Mutating a minibinder against a Bacillaceae four helix bundle protein

The target was a four helix bundle protein from Bacillaceae.

Target sequence: MYKDFRELNVSQRIRAYDKGIYGISITFPKFEERELGSQLRRASSSVYLNLAEGNGQGYEKKEITHLSTCLGSLAEVKACLDLALDRSYIDQETHKSFDKEATEFIKILYKLKSNLESKS

Starting binder sequence: SLDELSDEERLDIGVALSDIADDLYDLAEEAGEEDAEEINEIIDRIRDFAKELMGEAIAKLFIS

All structures and effects on binding described here were predicted by computation, and none was measured.

The first mutant, K51A, underperformed the starting design in silico by a wide margin. Lys51, on the binder's second helix, had rested against target Ile26, and with alanine there the binder could not be placed reliably on the target. Lysine carries a long hydrocarbon stem beneath its charge, and a single methyl group probably could not cover the isoleucine in the same way. The starting sequence remained the working design.

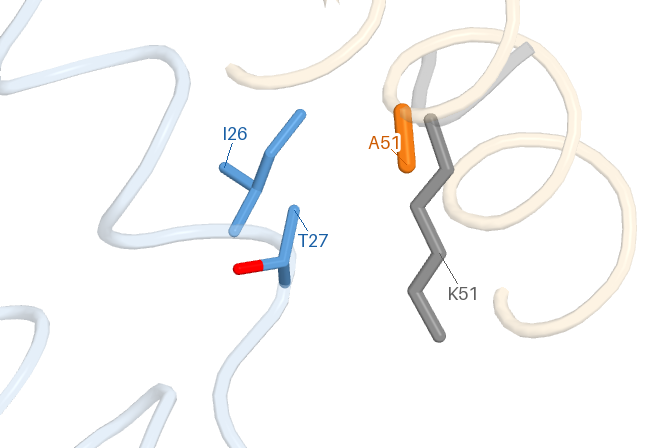
K51A beside target Ile26 and Thr27, with the old side chain in gray, the new one in orange and target residues in blue. The close-ups each come from a single predicted structure, whose polar contacts are dashed; the text goes by what most predictions agree on, which may be fewer bonds.

N40D+R47K was expected to hurt binding severely. On the second helix, binder Asn40 had only grazed target Lys30, whereas Arg47 had hydrogen bonded to the backbone of target Ile26 and Phe28, lain against Ile26, Lys30 and Glu33, and formed a salt bridge with Glu33. The mutant had no dependable binding position. Lysine keeps the charge but lacks arginine's flat group of hydrogen bond donors, making R47K the likelier cause, although the two mutations were not separated.

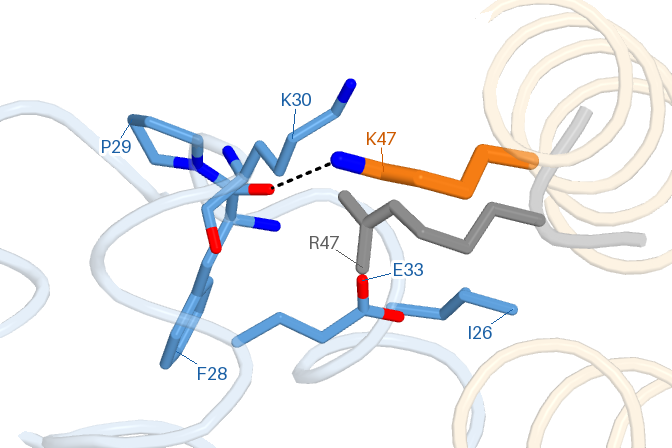
R47K with target Ile26, Phe28, Lys30 and Glu33.

D22P+E29D also fell far below the working design in silico. On the first helix, binder Asp22 had paired with target Arg41 while lying close to the like charge of Glu33, and binder Glu29 had just brushed target Arg34. No convincing complex emerged. Proline removes the salt bridge and cannot donate the backbone hydrogen bond that a helix needs, so it may have distorted the binding surface, with the shorter acid at position 29 possibly contributing.

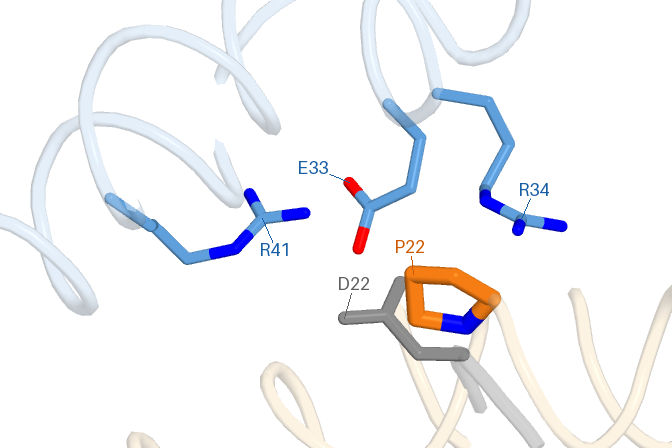
D22P near target Glu33, Arg34 and Arg41.

With S18W+D26Y, the expected harm was again large. Binder Ser18 had sat against target Tyr22, and binder Asp26 had formed a salt bridge with target Arg34. Once both of these first-helix residues were aromatic, the binder's placement became uncertain. Tryptophan may have been too bulky for the space a serine had filled, and tyrosine gave up a charge pair; either could account for the result.

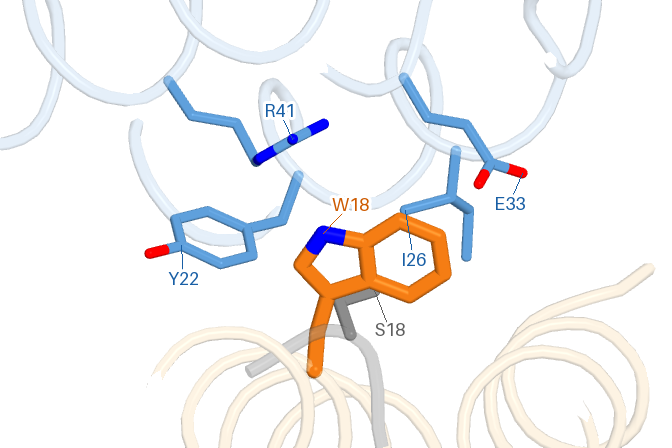
S18W among target Tyr22, Ile26, Glu33 and Arg41.

S18T+D22Y outperformed the working design in silico and replaced it. Where binder Ser18 had touched only target Tyr22, threonine also reached Ile26 and Arg41. The binder's new Tyr22 lay against target Arg34 and Ser38, giving up the salt bridge to Arg41 but removing a negative charge from beside Glu33. Binder Asp19 also settled against the target's Tyr22. An extra methyl group filling a small gap and relief of charge repulsion were both plausible benefits, and neither mutation could be credited alone.

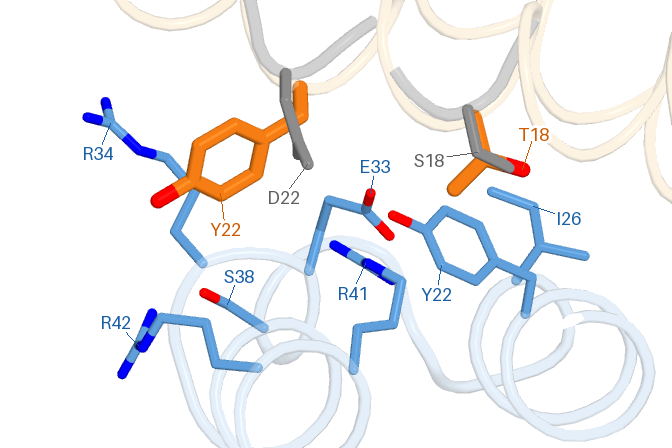
S18T+D22Y with target Tyr22, Ile26, Glu33, Arg34, Ser38 and Arg41.

D19W was expected to hurt, and was not kept. Like the aspartate before it, tryptophan on the first helix hydrogen bonded to target Tyr22 and leaned against it, while binder Ile58 gained a contact with target Phe98. These contacts did not explain the decline, but the larger side chain had evidently found no new partner of its own.

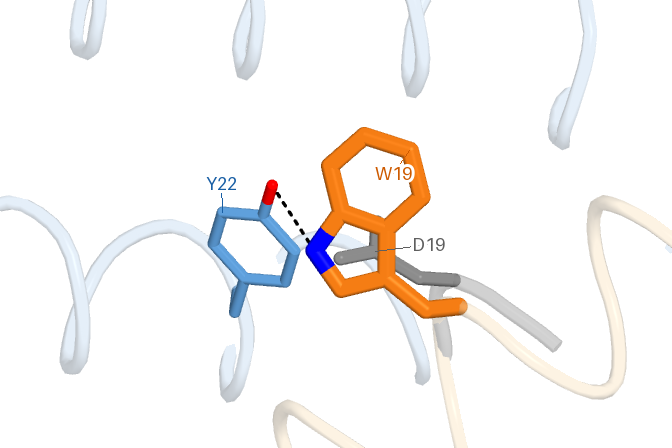
D19W next to target Tyr22.

Y22E performed about level with the working design in silico. Binder Tyr22 had rested on target Arg34 and Ser38; glutamate instead formed salt bridges with Arg34 and Arg41, while bringing a negative charge back near Glu33. The attraction to two arginines may have offset the repulsion and the lost ring contacts. An aromatic residue was therefore not the only workable choice here, although tyrosine stayed in the working design.

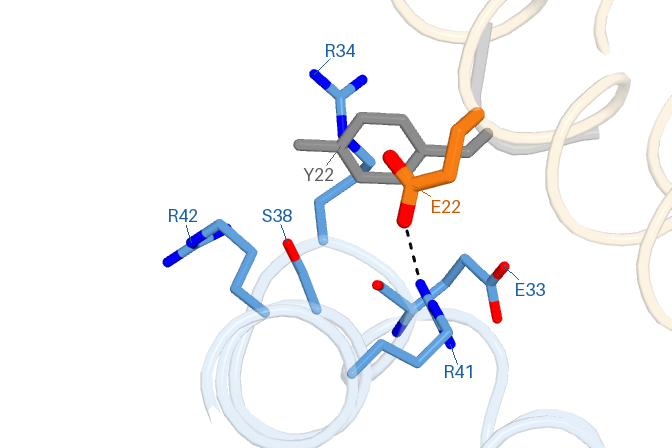
Y22E among target Glu33, Arg34, Ser38 and Arg41.

Y25H+E29R underperformed badly in silico. Toward the end of the first helix, binder Tyr25 had lain across target Lys30, Glu33 and Arg34, and Glu29 by now formed a salt bridge with Arg34. The mutant yielded no trustworthy model of the complex. Histidine offers a smaller surface to those long side chains, and arginine would face a like charge in Arg34, so both mutations may have done damage.

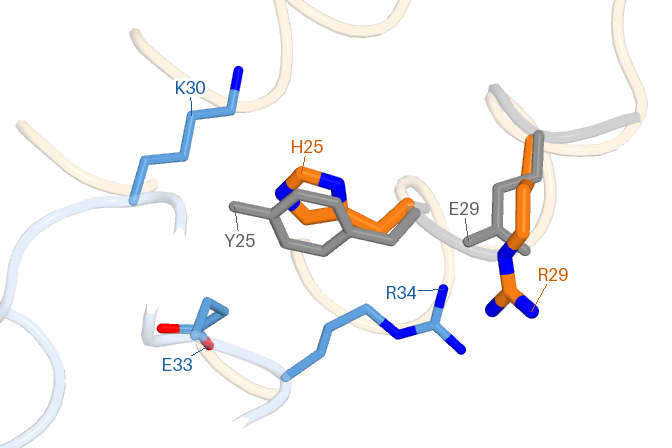
Y25H+E29R near target Lys30, Glu33 and Arg34.

The single mutation M54E was expected to hurt greatly. Met54, on the binder's second helix, had covered target Gly23 and Ile26, and its replacement left the binder without a well-defined position. A glycine leaves room on a helix surface that a flexible, nonpolar side chain can fill. Glutamate would probably have had to shed water there with no opposite charge to compensate.

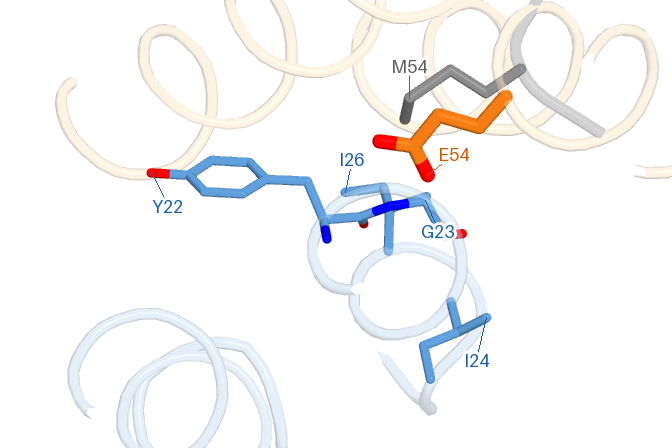
M54E against target Tyr22, Gly23, Ile24 and Ile26.

E8M+I43S proved far weaker than the working design in silico. Early in the first helix, methionine still touched target Lys19 but could not keep the salt bridge that Glu8 had made. On the second helix, Ile43 had barely reached target Lys30, and serine made no lasting contact. Binder Tyr22 also shifted from target Arg34 and Ser38 toward Glu33 and Arg41, and Thr18 lost touch with Arg41. The missing charge pair may have mattered, as may the loss of an isoleucine that could have braced the binder's own helices.

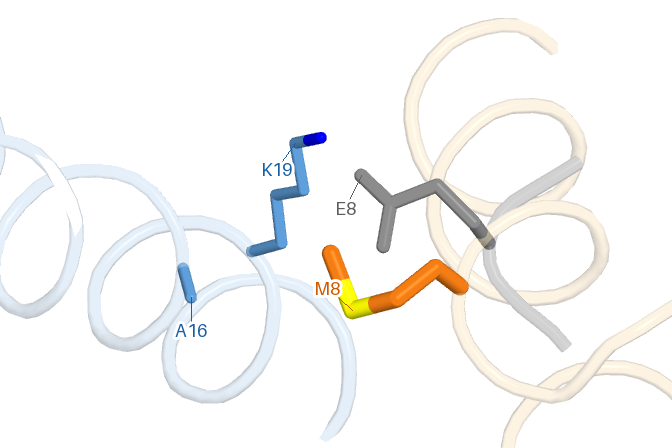
E8M beside target Ala16 and Lys19.

A21G was expected to help, and it was carried into the working design. Neither alanine nor glycine at this first-helix position made a steady contact with the target, and the one gain was that neighboring binder Tyr22 now also touched target Glu33. The contacts offered little explanation. Glycine usually destabilizes a helix, but removing a methyl group may have let the binder settle a little differently.

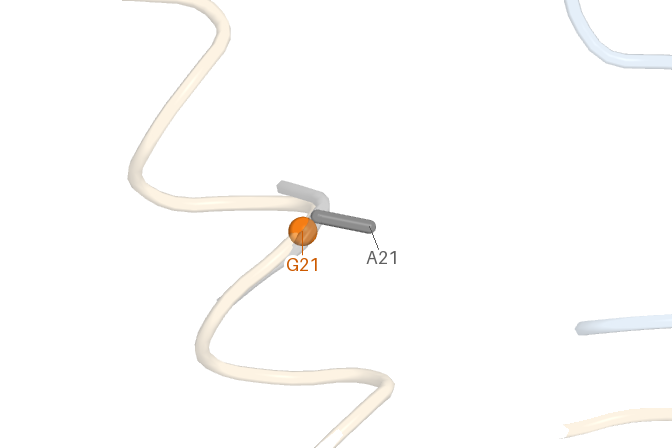
A21G, with no target residue near enough to be drawn.

V15I+R47K underperformed the new working design heavily in silico. Val15, on the binder's first helix, had fitted against target Lys19 and Tyr22, while Arg47 had held the backbone of target Ile26 and Phe28 and paired with Glu33. Both substitutions look conservative, yet no reliable binding arrangement was found. The recurrence of R47K added to the suspicion that lysine could not reproduce those bonds, though crowding by isoleucine was not excluded.

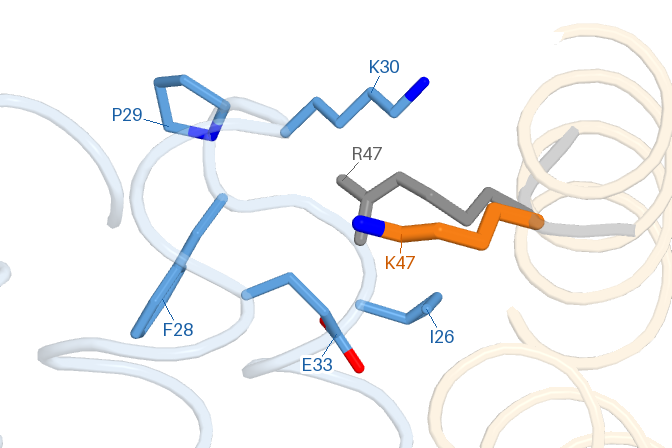
R47K beside target Ile26, Phe28, Lys30 and Glu33.

For D12Q+I63A, the expectation was substantial harm. Binder Asp12 had formed a salt bridge with target Lys19, and Ile63, at the end of the second helix, had rested on target Glu93 and Thr94. Without them the model could not settle on a complex. Glutamine removes a charge and alanine removes most of a nonpolar side chain, so the mutant probably weakened two separate holds, in unknown proportions.

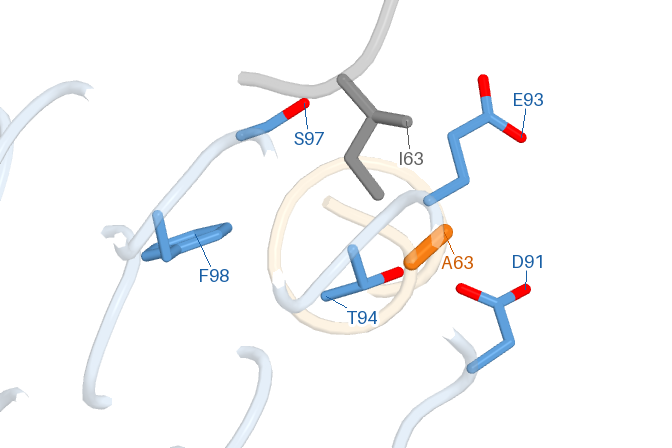
I63A near target Glu93, Thr94, Ser97 and Phe98.

T18S+G21V came out far behind the working design in silico. The binder adopted a different position on the target, in which Ser18 hydrogen bonded to target Lys107 in place of the threonine's contacts with target Tyr22, Ile26 and Arg41. Val21, like the glycine, had no steady target partner. Losing the threonine methyl group or adding a branched side chain where glycine had beaten alanine could each have upset the original fit.

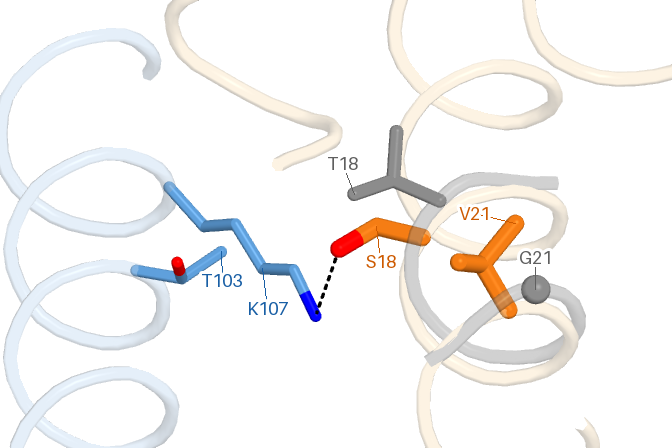
T18S+G21V with target Thr103 and Lys107.

T18S+R47K was likewise expected to hurt severely, and it gave no credible complex. It altered both the threonine lying on target Tyr22, Ile26 and Arg41 and the arginine bonded to the target backbone and Glu33. Serine had been tolerated at position 18 in the starting design, whereas every mutant containing Lys47 had lacked a reliable placement. This pointed toward the arginine, without isolating its effect.

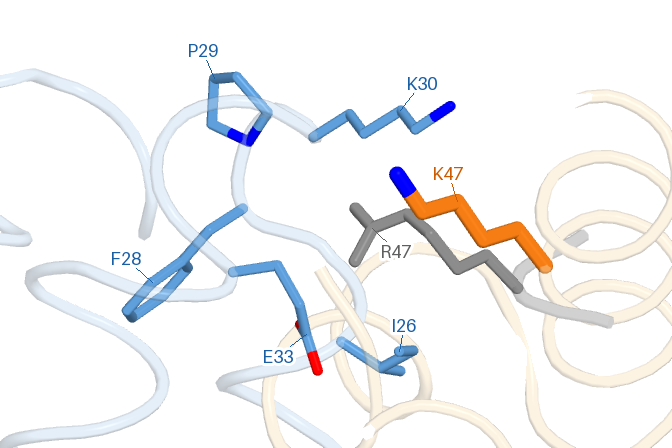
R47K facing target Ile26, Phe28, Lys30 and Glu33.

Y22F, which removed a single hydroxyl group from the binder, underperformed sharply in silico. Tyrosine had contacted target Glu33, Arg34 and Ser38 and hydrogen bonded to Ser38; phenylalanine lay against Glu33 and Arg41 instead. Binder Tyr25 and Arg47 gained interactions with Glu33, but Thr18 lost target Ile26 and Arg41, and Lys51 lost target Thr27. Together with the earlier tolerance of glutamate, this suggested that the site valued a polar, oxygen-bearing tip more than a ring alone.

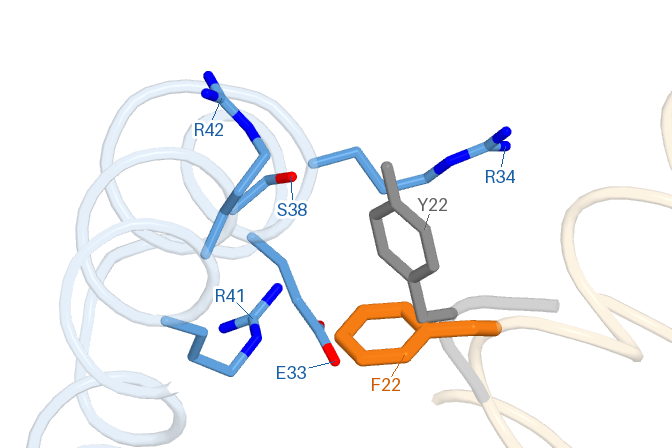
Y22F among target Glu33, Arg34, Ser38 and Arg41.

A large loss was expected from R47Y+K51I. These residues, one turn apart on the binder's second helix, had both touched target Ile26, with Arg47 supplying the backbone hydrogen bonds and Glu33 salt bridge and Lys51 also reaching Thr27. The mutant could not be positioned with confidence. Tyrosine cannot form the salt bridge, and isoleucine is shorter and stiffer than lysine, so more hydrophobic residues were apparently no substitute for reach and polar bonding.

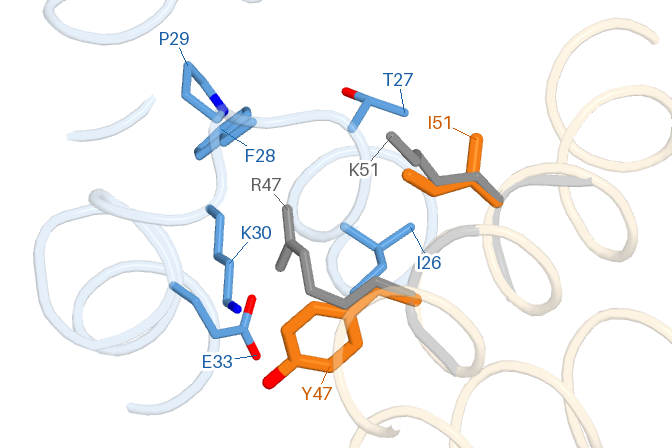
R47Y+K51I with target Ile26, Thr27, Phe28, Lys30 and Glu33.

A50L underperformed in silico by a large margin. Ala50, on the second helix, had made only marginal contact with target Ile26. Leucine might seem a natural partner for isoleucine, but no dependable complex resulted. Since binder Thr18, Arg47, Lys51 and Met54 already surrounded Ile26, there was probably no room for a larger side chain.

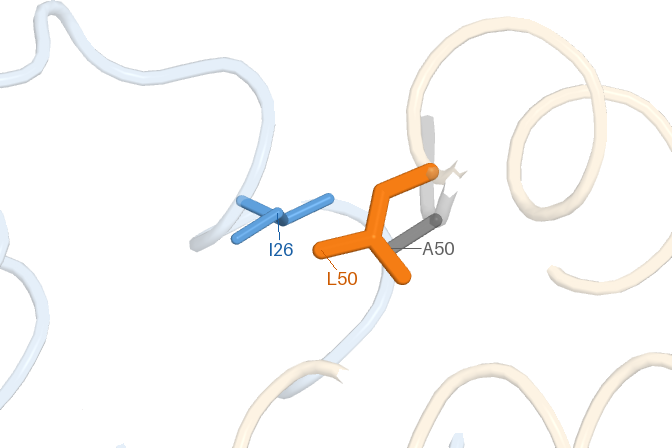
A50L next to target Ile26.

Y22R was expected to hurt markedly. Binder Tyr22 had rested on target Glu33 and Arg34 and hydrogen bonded to Ser38, and with arginine in its place the binding position became unresolved. Although arginine could in principle pair with Glu33, it would also approach target Arg34, Arg41 and Arg42. Repulsion from this cluster was a likely cause, consistent with the much better showing of glutamate.

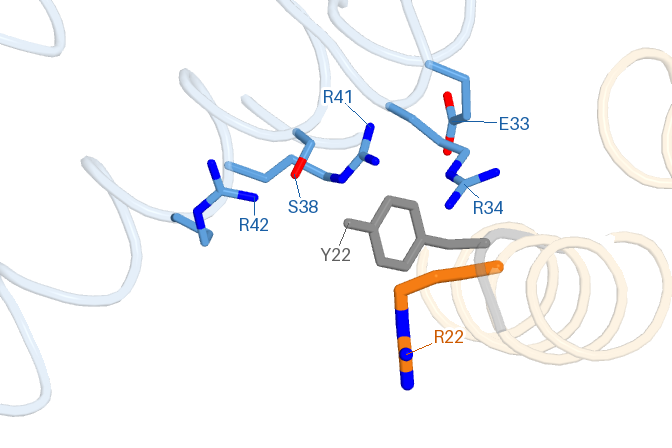
Y22R among target Glu33, Arg34, Ser38, Arg41 and Arg42.

The best design overall carried S18T+A21G+D22Y. It far outperformed the starting binder in silico, and its interface was predicted with confidence.

Final binder sequence: SLDELSDEERLDIGVALTDIGYDLYDLAEEAGEEDAEEINEIIDRIRDFAKELMGEAIAKLFIS

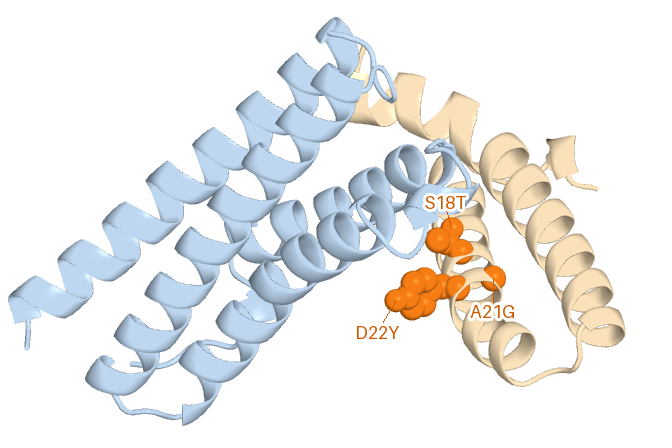
The final complex, with the target in pale blue, the binder in pale orange and the side chains that differ from the start as orange spheres.

For this target, the predictions favored a binder that enclosed Ile26 closely without crowding it. On the second helix, this meant the long stem of Lys51, nonpolar Met54 over target Gly23, a small Ala50, and Arg47 bonded to the target backbone and Glu33. Binder Ile58, Phe62 and Ile63 continued the nonpolar surface toward target Gly20, Phe98 and Thr94, and Asn40 and Asp44 held target Lys30, though none of these was tested alone.

On the first helix, the favored pattern placed acids opposite the target's bases, with Glu8 and Asp12 at Lys19, and Asp26 and Glu29 at Arg34, beside the ring of binder Tyr25. Modest side chains, Val15, Thr18 and Asp19, suited the target's Tyr22, and glycine was preferred at binder position 21. Position 22 favored an oxygen-bearing side chain able to reach the target's arginines or Ser38, either tyrosine or, in its one test, glutamate. The predictions argued against phenylalanine or arginine there, and against alanine at 51, a charge at 54 and added bulk at 19 or 50. On the less direct evidence of double mutants, they also discouraged proline in the first helix, giving up salt bridges to Lys19 or Arg34, and replacing Arg47, even with lysine.